Scientist: A lone tyrosine stands among the helical residues of this site on bS20, a protein of the bacterial small ribosomal subunit.

The target sequence is: MANHKSSLKRIRANEAKRLRNRYQHKTTRTMVKKLRATHDKVAASDLYKQVASALDKLAKKNIIHKNKAANQKSKLAKLVNKLAA

The starting nanobody is: QVQLQESGGGLVQPGGSLRLSCAASGDSISNYNMGWYRQSPGKQRELVATIMSDGSTDHVYSVKGRFTISRENAKNAWYLQMNSLKPEDTGVYYCHAYLARIGGSWGQGTQVTVSS

Computed backbone of the complex, before any changes:
């Protein structure tokens, strides 16, 4: 039926959702970059919690694979743990 | 930790232009991704345009060709040039620089009214 096909309204709604998902993904990448550049252990540990949550949200939305999220969290945790207190 | 302050809103006739500013302090904007949101009367706040730390931009269809998002590192500010304004563009415009909970900052909003 014609009312089950994409319409201009649905195309615009899908574009809005894609903008939000692209923004969330790129913003998470920016937070990872900031974490890697953070040398104070207390600040890095606090930021890590936020980055890990953001990676989990991306995986839940299928923007990235859950294995990629898990691998990145593990690598970043090791990085933070190596910082001098 | 970036602090944000919007300005440049106002009353304008249809077809007119406004330039919104989002001044940042407390950190360099070059490391932040930023979005302009608008809240129309009776509606939820919606993302309309973004600029990434690498300078790339994006926007929703309804503002394509009319709004231009930009930044000026020397003034530590982002901008939204809004041309060919329509009554549907009326709302409070917010800037949001996103970095987790610590870096997730909203400005106070600036009112844009497009009316005859």
């Amino acid at each position: 039926m014609a009312n089950h096909k994409s319409s201009l309204k649905r195309i615009r709604a899908n574009e809005a959702k894609r903008l939000r998902n692209r923004y969330q993904h790129k913003t998470t990448r920016t937070m990872v970059k900031k974490l890697r550049a953070t040398h104070d252990k207390v600040a890095a540990s606090d930021l890590y919690k936020q980055v890990a949550s953001a990676l989990d949200k991306l995986a839940k939305k299928n923007i990235i694979h859950k294995n990629k999220a898990a691998n990145q969290k593990s690598k970043l945790a090791k990085l933070v743990n190596k910082l001098a207190a | 930790q970036v602090q944000l302050q919007e300005s440049g809103g106002g009353l304008v006739q249809p077809g007119g232009s406004l330039r919104l500013s989002c001044a940042a302090s407390g950190d360099s904007i070059s490391n932040y991704n930023m979005g302009w949101y608008r809240q129309s009367p009776g509606k939820q706040r919606e993302l309309v345009a973004t600029i990434m730390s690498d300078g790339s931009t994006d926007h929703v269809y309804s503002v394509k060709g009319r709004f231009t998002i930009s930044r000026e590192n020397a003034k530590n500010a982002w901008y939204l040039q809004m041309n060919s304004l329509k009554p549907e563009d009326t709302g409070v415009y917010y800037c949001h620089a996103y970095l987790a909970r610590i870096g997730g900052s909203w400005g106070q909003g600036t009112q844009v009214t497009v009316s005859s």

Where do they meet?

Colleague: Nothing here has been assayed, so every structure and every effect on binding is a model's prediction. The nanobody, numbered sequentially rather than by an antibody scheme, lies along the helix bearing that tyrosine, the target's Tyr23. Its CDR1 reaches the target's Thr27 and Thr30, CDR2 covers Leu19 to Lys26, and CDR3 extends to Met31 and Gln50.

Scientist: What does the first round, N31D/G35V in CDR1, do?

Colleague: It brings a large predicted loss. The binder's Asn31 only grazes the target's Thr30, while Gly35 makes a backbone hydrogen bond to the target's Tyr23. The variant has no reliable placement, so there are no new contacts to read.

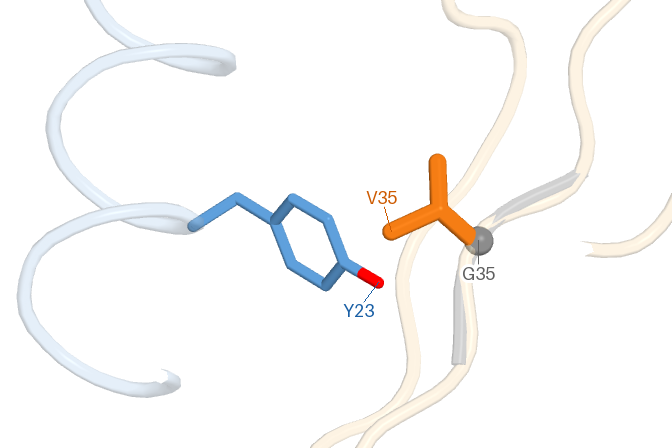
G35V is overlaid on the earlier pose by the target's Tyr23, with the old side chain gray, the new one orange and target residues blue. Here and below, any dashes link polar atoms that lie close in one sampled model; some don't hold up in repeat predictions, and the text doesn't count them.

Scientist: And G35I on its own?

Colleague: It ranks far worse, again without a dependable pose. Glycine has no side chain, and its backbone lies against the target's Tyr23, so I infer there is little room for branched isoleucine or valine.

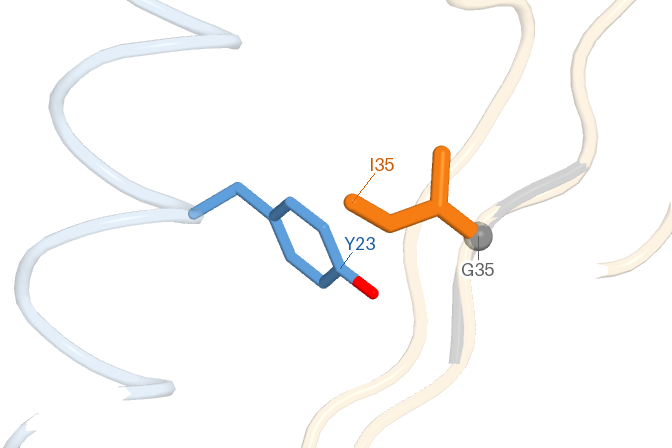
G35I is overlaid on the earlier pose beside the target's Tyr23.

Scientist: How does S53N/L99N fare?

Colleague: It is far inferior by the score. The binder's Ser53 in CDR2 brushes the target's Thr30, and Leu99 in CDR3 has no lasting partner. Such light contacts don't explain why the variant cannot be placed with confidence.

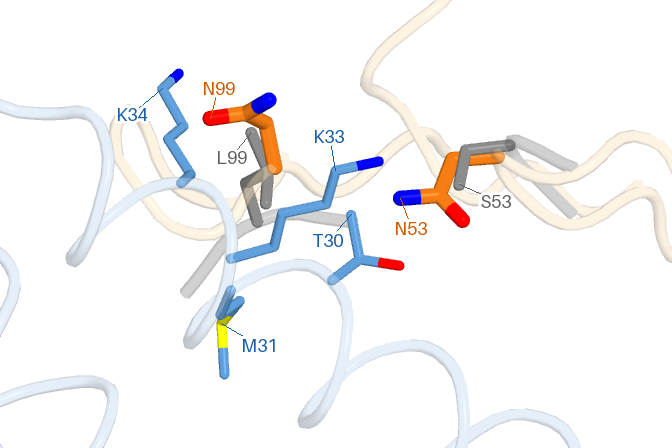
S53N/L99N is overlaid on the earlier pose near the target's Thr30, Met31, Lys33 and Lys34.

Scientist: What about D58N/L99F?

Colleague: That is expected to hurt badly, and no trustworthy pose emerges. The binder's Asp58 in CDR2 rests on the target's Leu19 and forms a salt bridge with Arg22. Neutral asparagine cannot supply that charge, a plausible cost, but the phenylalanine at 99 may also be responsible.

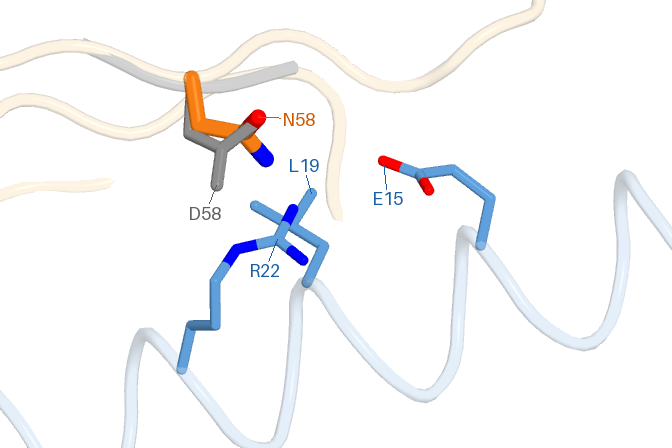
D58N is overlaid on the earlier pose near the target's Glu15, Leu19 and Arg22.

Scientist: What happens with R101S in CDR3?

Colleague: It is a predicted gain, and this becomes the working design. The binder's Arg101 has a backbone hydrogen bond to the target's Gln50, whereas serine just skims Gln50 and Lys34. Elsewhere, the binder's Asn33 and Val60 settle against the target's Tyr23 and Leu19, while its Tyr61 leaves Arg12. The hydrogen bonds from the binder's Asn33 to Thr30 and Gly35 to Tyr23 also go. These trades offer no clear explanation, though shedding a positive charge may suit such a basic target.

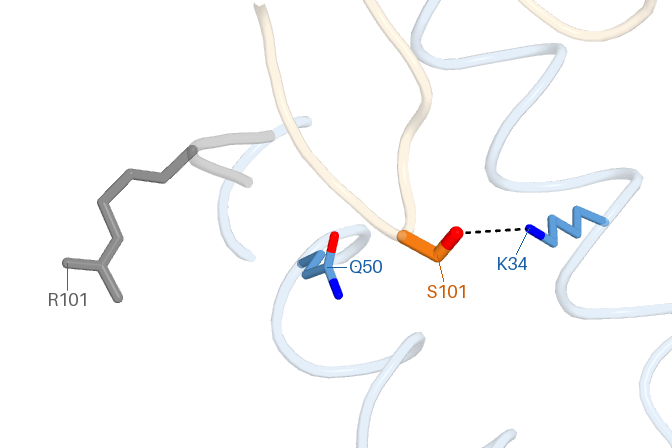
R101S is shown by the target's Lys34 and Gln50, with the old binder overlaid on the new pose.

Scientist: And N33Q/T50Y on that design?

Colleague: The pair is predicted to stabilize the complex greatly, and both are carried forward. In CDR1, Asn33 leans on the target's Tyr23 and hydrogen-bonds to Thr27, while the longer glutamine packs against and hydrogen-bonds to both. In CDR2, Thr50 meets only Tyr23, whereas tyrosine spans the target's Leu19, Tyr23 and Lys26. Both seem to cover more of the helix, but this round cannot divide the credit.

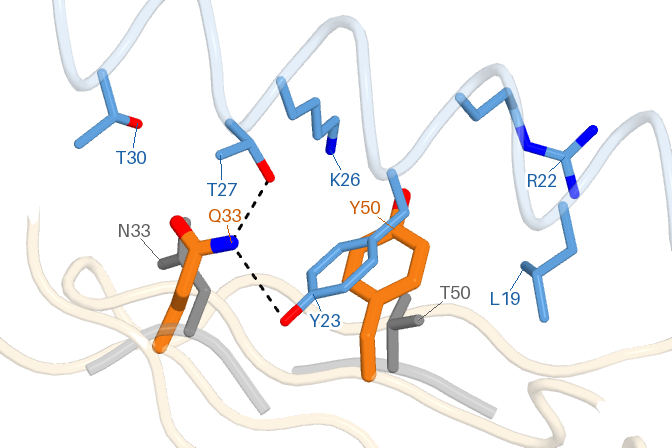
N33Q/T50Y is shown against the target's Leu19, Arg22, Tyr23, Lys26, Thr27 and Thr30.

Scientist: What does S53Y do?

Colleague: It ranks about level, so serine stays. The ring turns a glancing touch on the target's Thr30 into real packing, which shows that an added contact need not improve a prediction.

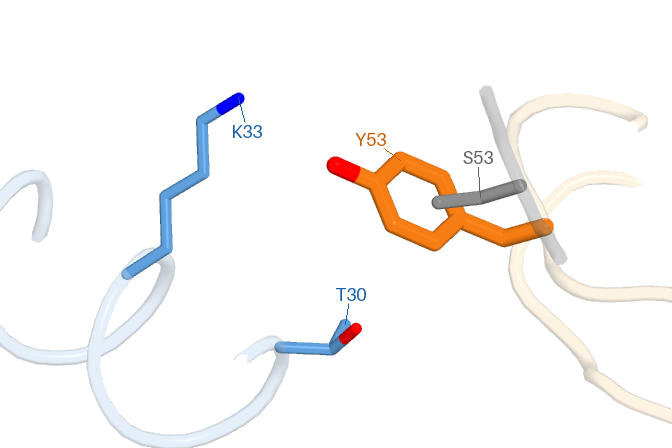
S53Y is shown near the target's Thr30 and Lys33.

Scientist: How about M34Y/S53T?

Colleague: A large predicted loss follows, with no credible pose. The binder's Met34 in CDR1 hardly meets the target's Tyr23, and Ser53 hardly meets Thr30. This methionine usually points into a nanobody's core, so tyrosine might disturb the loop's support, but the two mutations aren't separated.

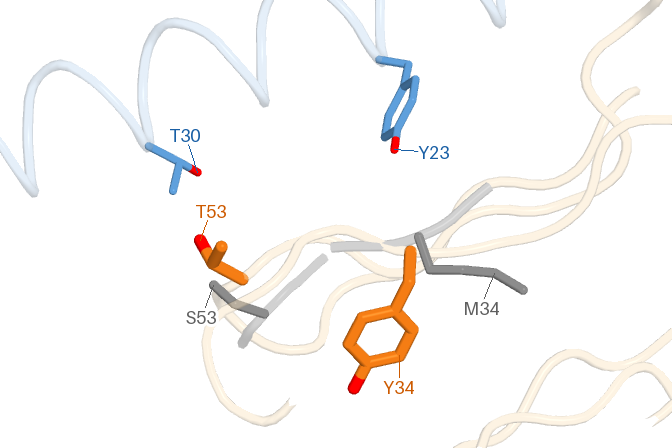
M34Y/S53T is overlaid on the earlier pose near the target's Tyr23 and Thr30.

Scientist: What comes of Y50I?

Colleague: It ranks far worse. Isoleucine keeps the target's Leu19 and Tyr23 and picks up Arg22, but loses Lys26, and the binder's Gln33 gives up its hydrogen bond to Tyr23. New links from the binder's Asp58 and His59 to the target's Arg18, and Asp58 packing on Arg22, don't compensate. Tyrosine's reach and flat ring probably matter beyond simple hydrophobicity.

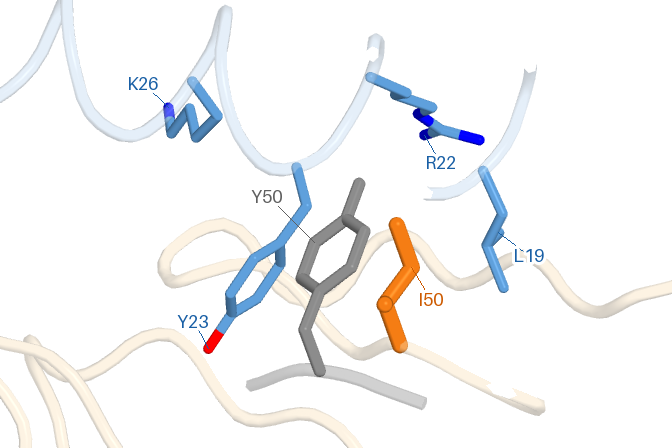
Y50I is shown against the target's Leu19, Arg22, Tyr23 and Lys26.

Scientist: And the reversion Q33N?

Colleague: It is inferior by the score. Asparagine still rests on the target's Tyr23, but loses glutamine's hydrogen bonds and its packing on Thr27. With the binder's Tyr50 in place, one extra methylene apparently helps bridge these neighbouring helical turns.

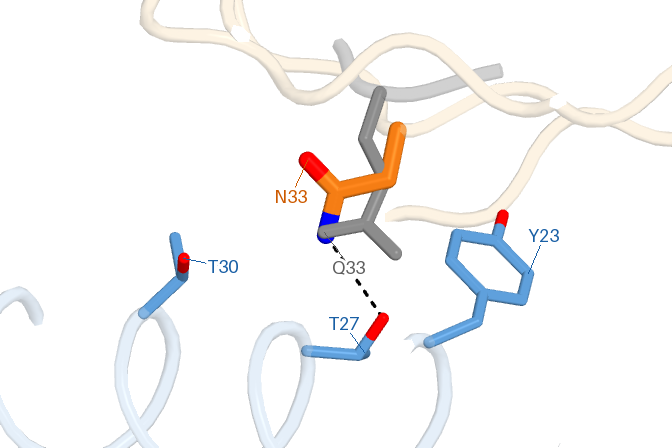
Q33N is shown beside the target's Tyr23, Thr27 and Thr30.

Scientist: What is the effect of Y98M in CDR3?

Colleague: The prediction is essentially unchanged, and tyrosine is retained. Its ring lies on the target's Thr27 and Met31, while methionine merely brushes Tyr23. That packing seems dispensable in this design.

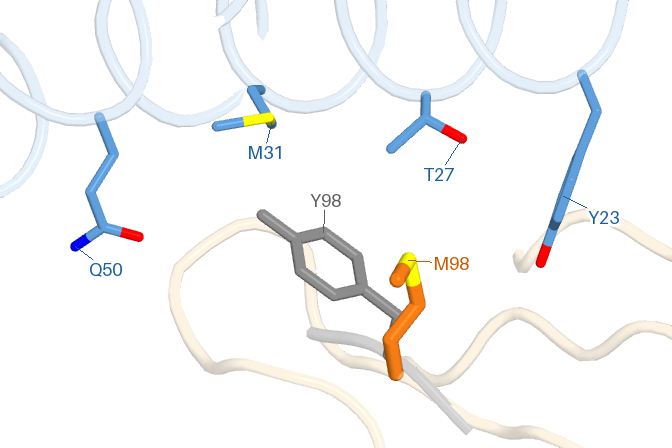
Y98M is shown near the target's Tyr23, Thr27, Met31 and Gln50.

Scientist: How does Q33M/L99R/A100V/S101Q turn out?

Colleague: It is superior by the score and becomes the working design. The binder's Met33 trades glutamine's hydrogen bonds for packing along the target's Tyr23, Thr27 and Thr30. Where Ala100 meets only the target's Met31, valine also reaches its Thr30, Lys34 and Leu47. Ser101 has a backbone hydrogen bond to the target's Gln50 in the preceding design; Gln101 instead hydrogen-bonds to the target's Asp46 and Ala43 backbone and lies on its Leu47. Position 99 still has no steady partner.

In the framework, the binder's Val60 gains the target's Glu15, and its Lys43 comes near the like-charged Arg12. Broader nonpolar contact may explain the gain, but no single mutation can claim it.

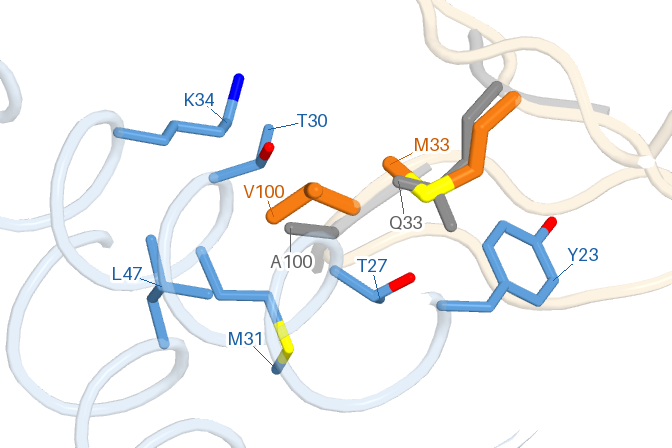
Q33M and A100V are shown against the target's Tyr23, Thr27, Thr30, Met31, Lys34 and Leu47.

Scientist: What about M33N/Q101G?

Colleague: This is expected to hurt. Asparagine keeps only the target's Tyr23, and glycine drops all of glutamine's contacts for a faint touch on the target's Gln50. The binder's Lys43 no longer sits near the target's Arg12, but the lost contacts at either position could outweigh that relief.

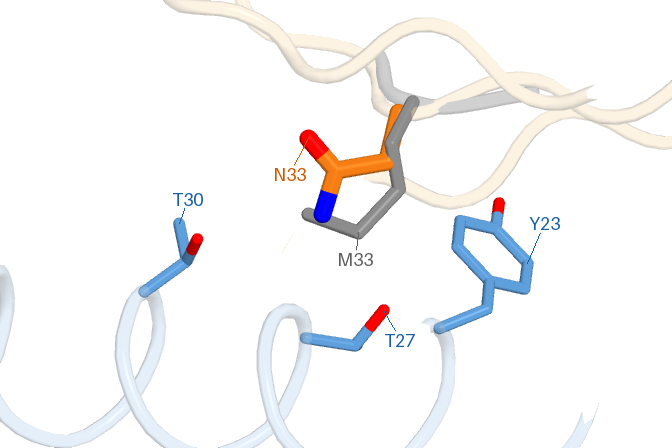
M33N is shown beside the target's Tyr23, Thr27 and Thr30.

Scientist: And M33D alone?

Colleague: It is predicted to destabilize the complex. Aspartate, like asparagine, meets the target's Tyr23 but neither threonine. The binder's Ser56 and Gln101 gain hydrogen bonds to the target's Lys26 and Lys34, respectively, while Gln101 loses the one to Ala43. Even on a basic target, length seems more useful here than negative charge.

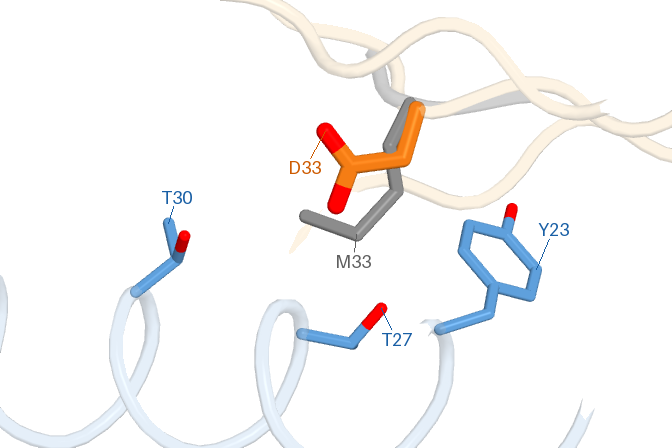
M33D is shown beside the target's Tyr23, Thr27 and Thr30.

Scientist: How does G35I/V100R rank?

Colleague: Far worse, with no convincing placement. The binder's Gly35 now just grazes the target's Tyr23, while Val100 nestles among its Thr30, Met31, Lys34 and Leu47. Arginine would bring bulk and positive charge next to that lysine, but G35I alone already upsets the starting design, so it could account for this too.

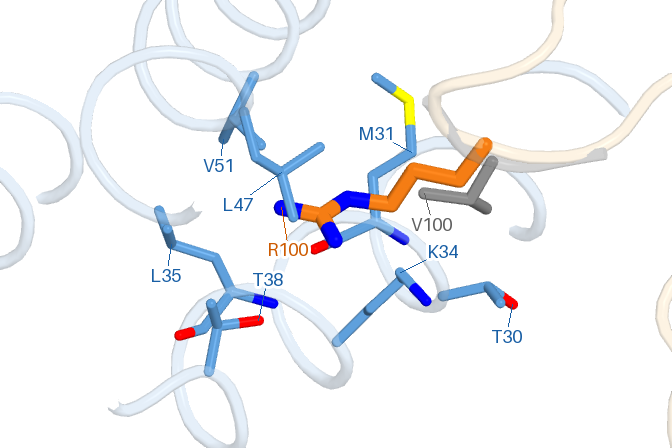
V100R is overlaid on the earlier pose among target residues including Thr30, Met31, Lys34 and Leu47.

Scientist: What does M34F/Y50P/M52L/D58A give?

Colleague: A large predicted loss and an unresolved pose. The binder's Met34 has little target contact, but in CDR2 its Tyr50 and Met52 both cover the target's Tyr23 and Lys26, and Asp58 pairs with Arg22. The ring and the charge vanish together, and proline may distort the strand, so the blame can't be assigned.

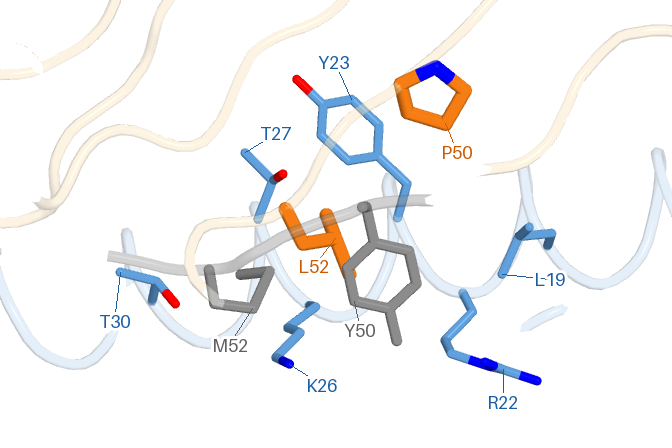
Y50P and M52L are shown near target residues including Leu19, Arg22, Tyr23 and Lys26.

Scientist: And Y50F/H59W/Y98P/V100H?

Colleague: That is far inferior by the score, and the pose shifts. Like isoleucine, the binder's Phe50 meets the target's Leu19, Arg22 and Tyr23 but misses Lys26. Trp59 swaps histidine's light touches for a backbone hydrogen bond to the target's Arg18, and Pro98 adds the target's Tyr23 to Thr27. His100 barely reaches the patch that valine fills.

The binder's Gly35 and Tyr37 gain contact with the target's Tyr23 as Met52 loses it, and its Met33 exchanges Thr30 for Lys26. With so much moving, I can't single out tyrosine's missing hydroxyl.

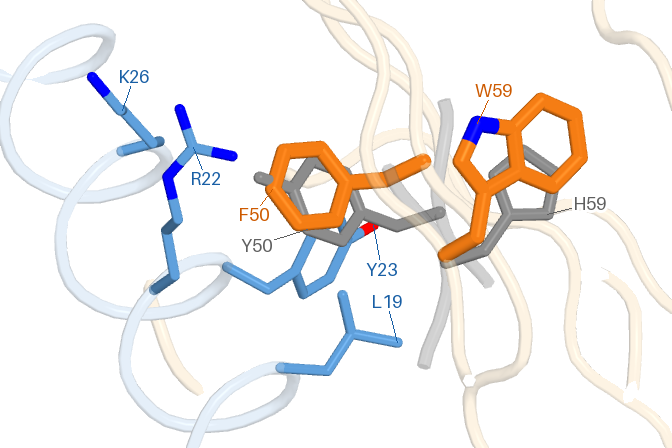
Y50F and H59W are shown near the target's Leu19, Arg22, Tyr23 and Lys26.

Scientist: What happens with M34W/D58A?

Colleague: It is expected to hurt severely, and the pose is uncertain. Tryptophan may crowd the binder around Met34, which scarcely touches the target, and alanine cannot form Asp58's salt bridge with the target's Arg22. Every variant lacking that aspartate ranks far worse, though each carries other mutations.

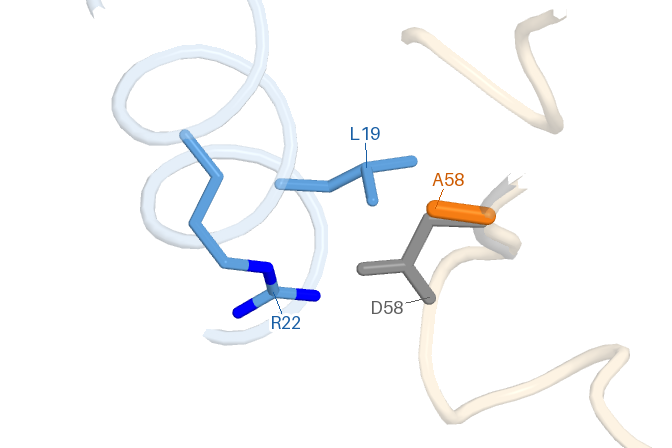
D58A is overlaid on the earlier pose by the target's Leu19 and Arg22.

Scientist: How about M34F/V100F?

Colleague: It ranks worse. The binder's Phe34 turns a faint touch on the target's Tyr23 into a backbone hydrogen bond. Phe100 keeps the target's Met31, Lys34 and Leu47 and adds Gln50 and Val51, but leaves Thr30. The binder's Met33 also loses the target's Thr27, and Gln101 its bond to Ala43. Either ring might be nudging its neighbours out of place.

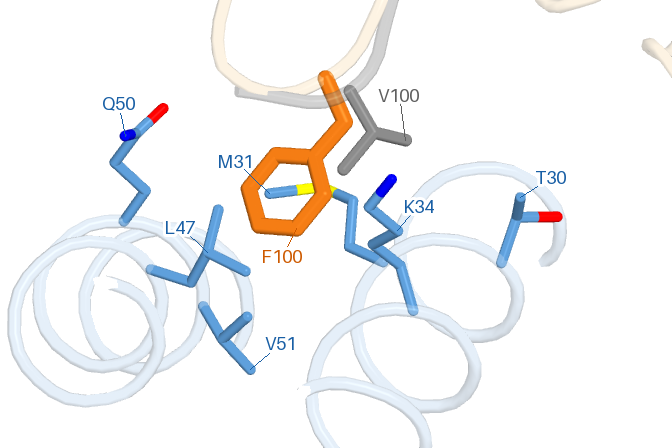
V100F is shown among the target's Thr30, Met31, Lys34, Leu47, Gln50 and Val51.

Scientist: Which design comes out on top?

Colleague: The one from round twelve, which differs from the start by N33M/T50Y/L99R/A100V/R101Q. It ranks far better than the start, with a confidently predicted interface.

Its sequence is: QVQLQESGGGLVQPGGSLRLSCAASGDSISNYMMGWYRQSPGKQRELVAYIMSDGSTDHVYSVKGRFTISRENAKNAWYLQMNSLKPEDTGVYYCHAYRVQIGGSWGQGTQVTVSS

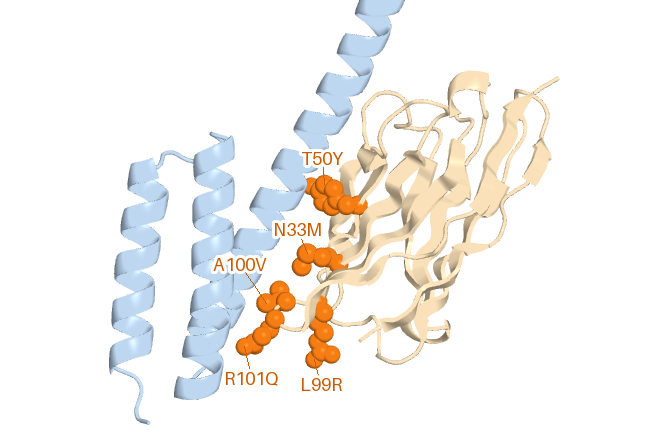
The whole final complex is shown with the target pale blue, the binder pale orange and the side chains that differ from the start as orange spheres.

Scientist: So what does this target want from a binder?

Colleague: The predictions favor enclosing the target's Tyr23, with tyrosine at binder position 50 spanning Leu19 to Lys26, flanked by the binder's Leu47 and Met52. At binder position 33 they favor a long, uncharged side chain, methionine or glutamine, that reaches the target's Thr27. With less certainty, since these are never changed alone, they favor aspartate at 58 facing the target's Arg22, compact valine at 100 against its Met31 and Leu47, and glutamine at 101 by its Asp46.

They argue against branched side chains in place of the binder's Gly35, short polar ones at 33 and isoleucine at 50. More tentatively, avoid aromatic rings at 34, bulky residues at 100, arginine at 101 and losing the negative charge at 58.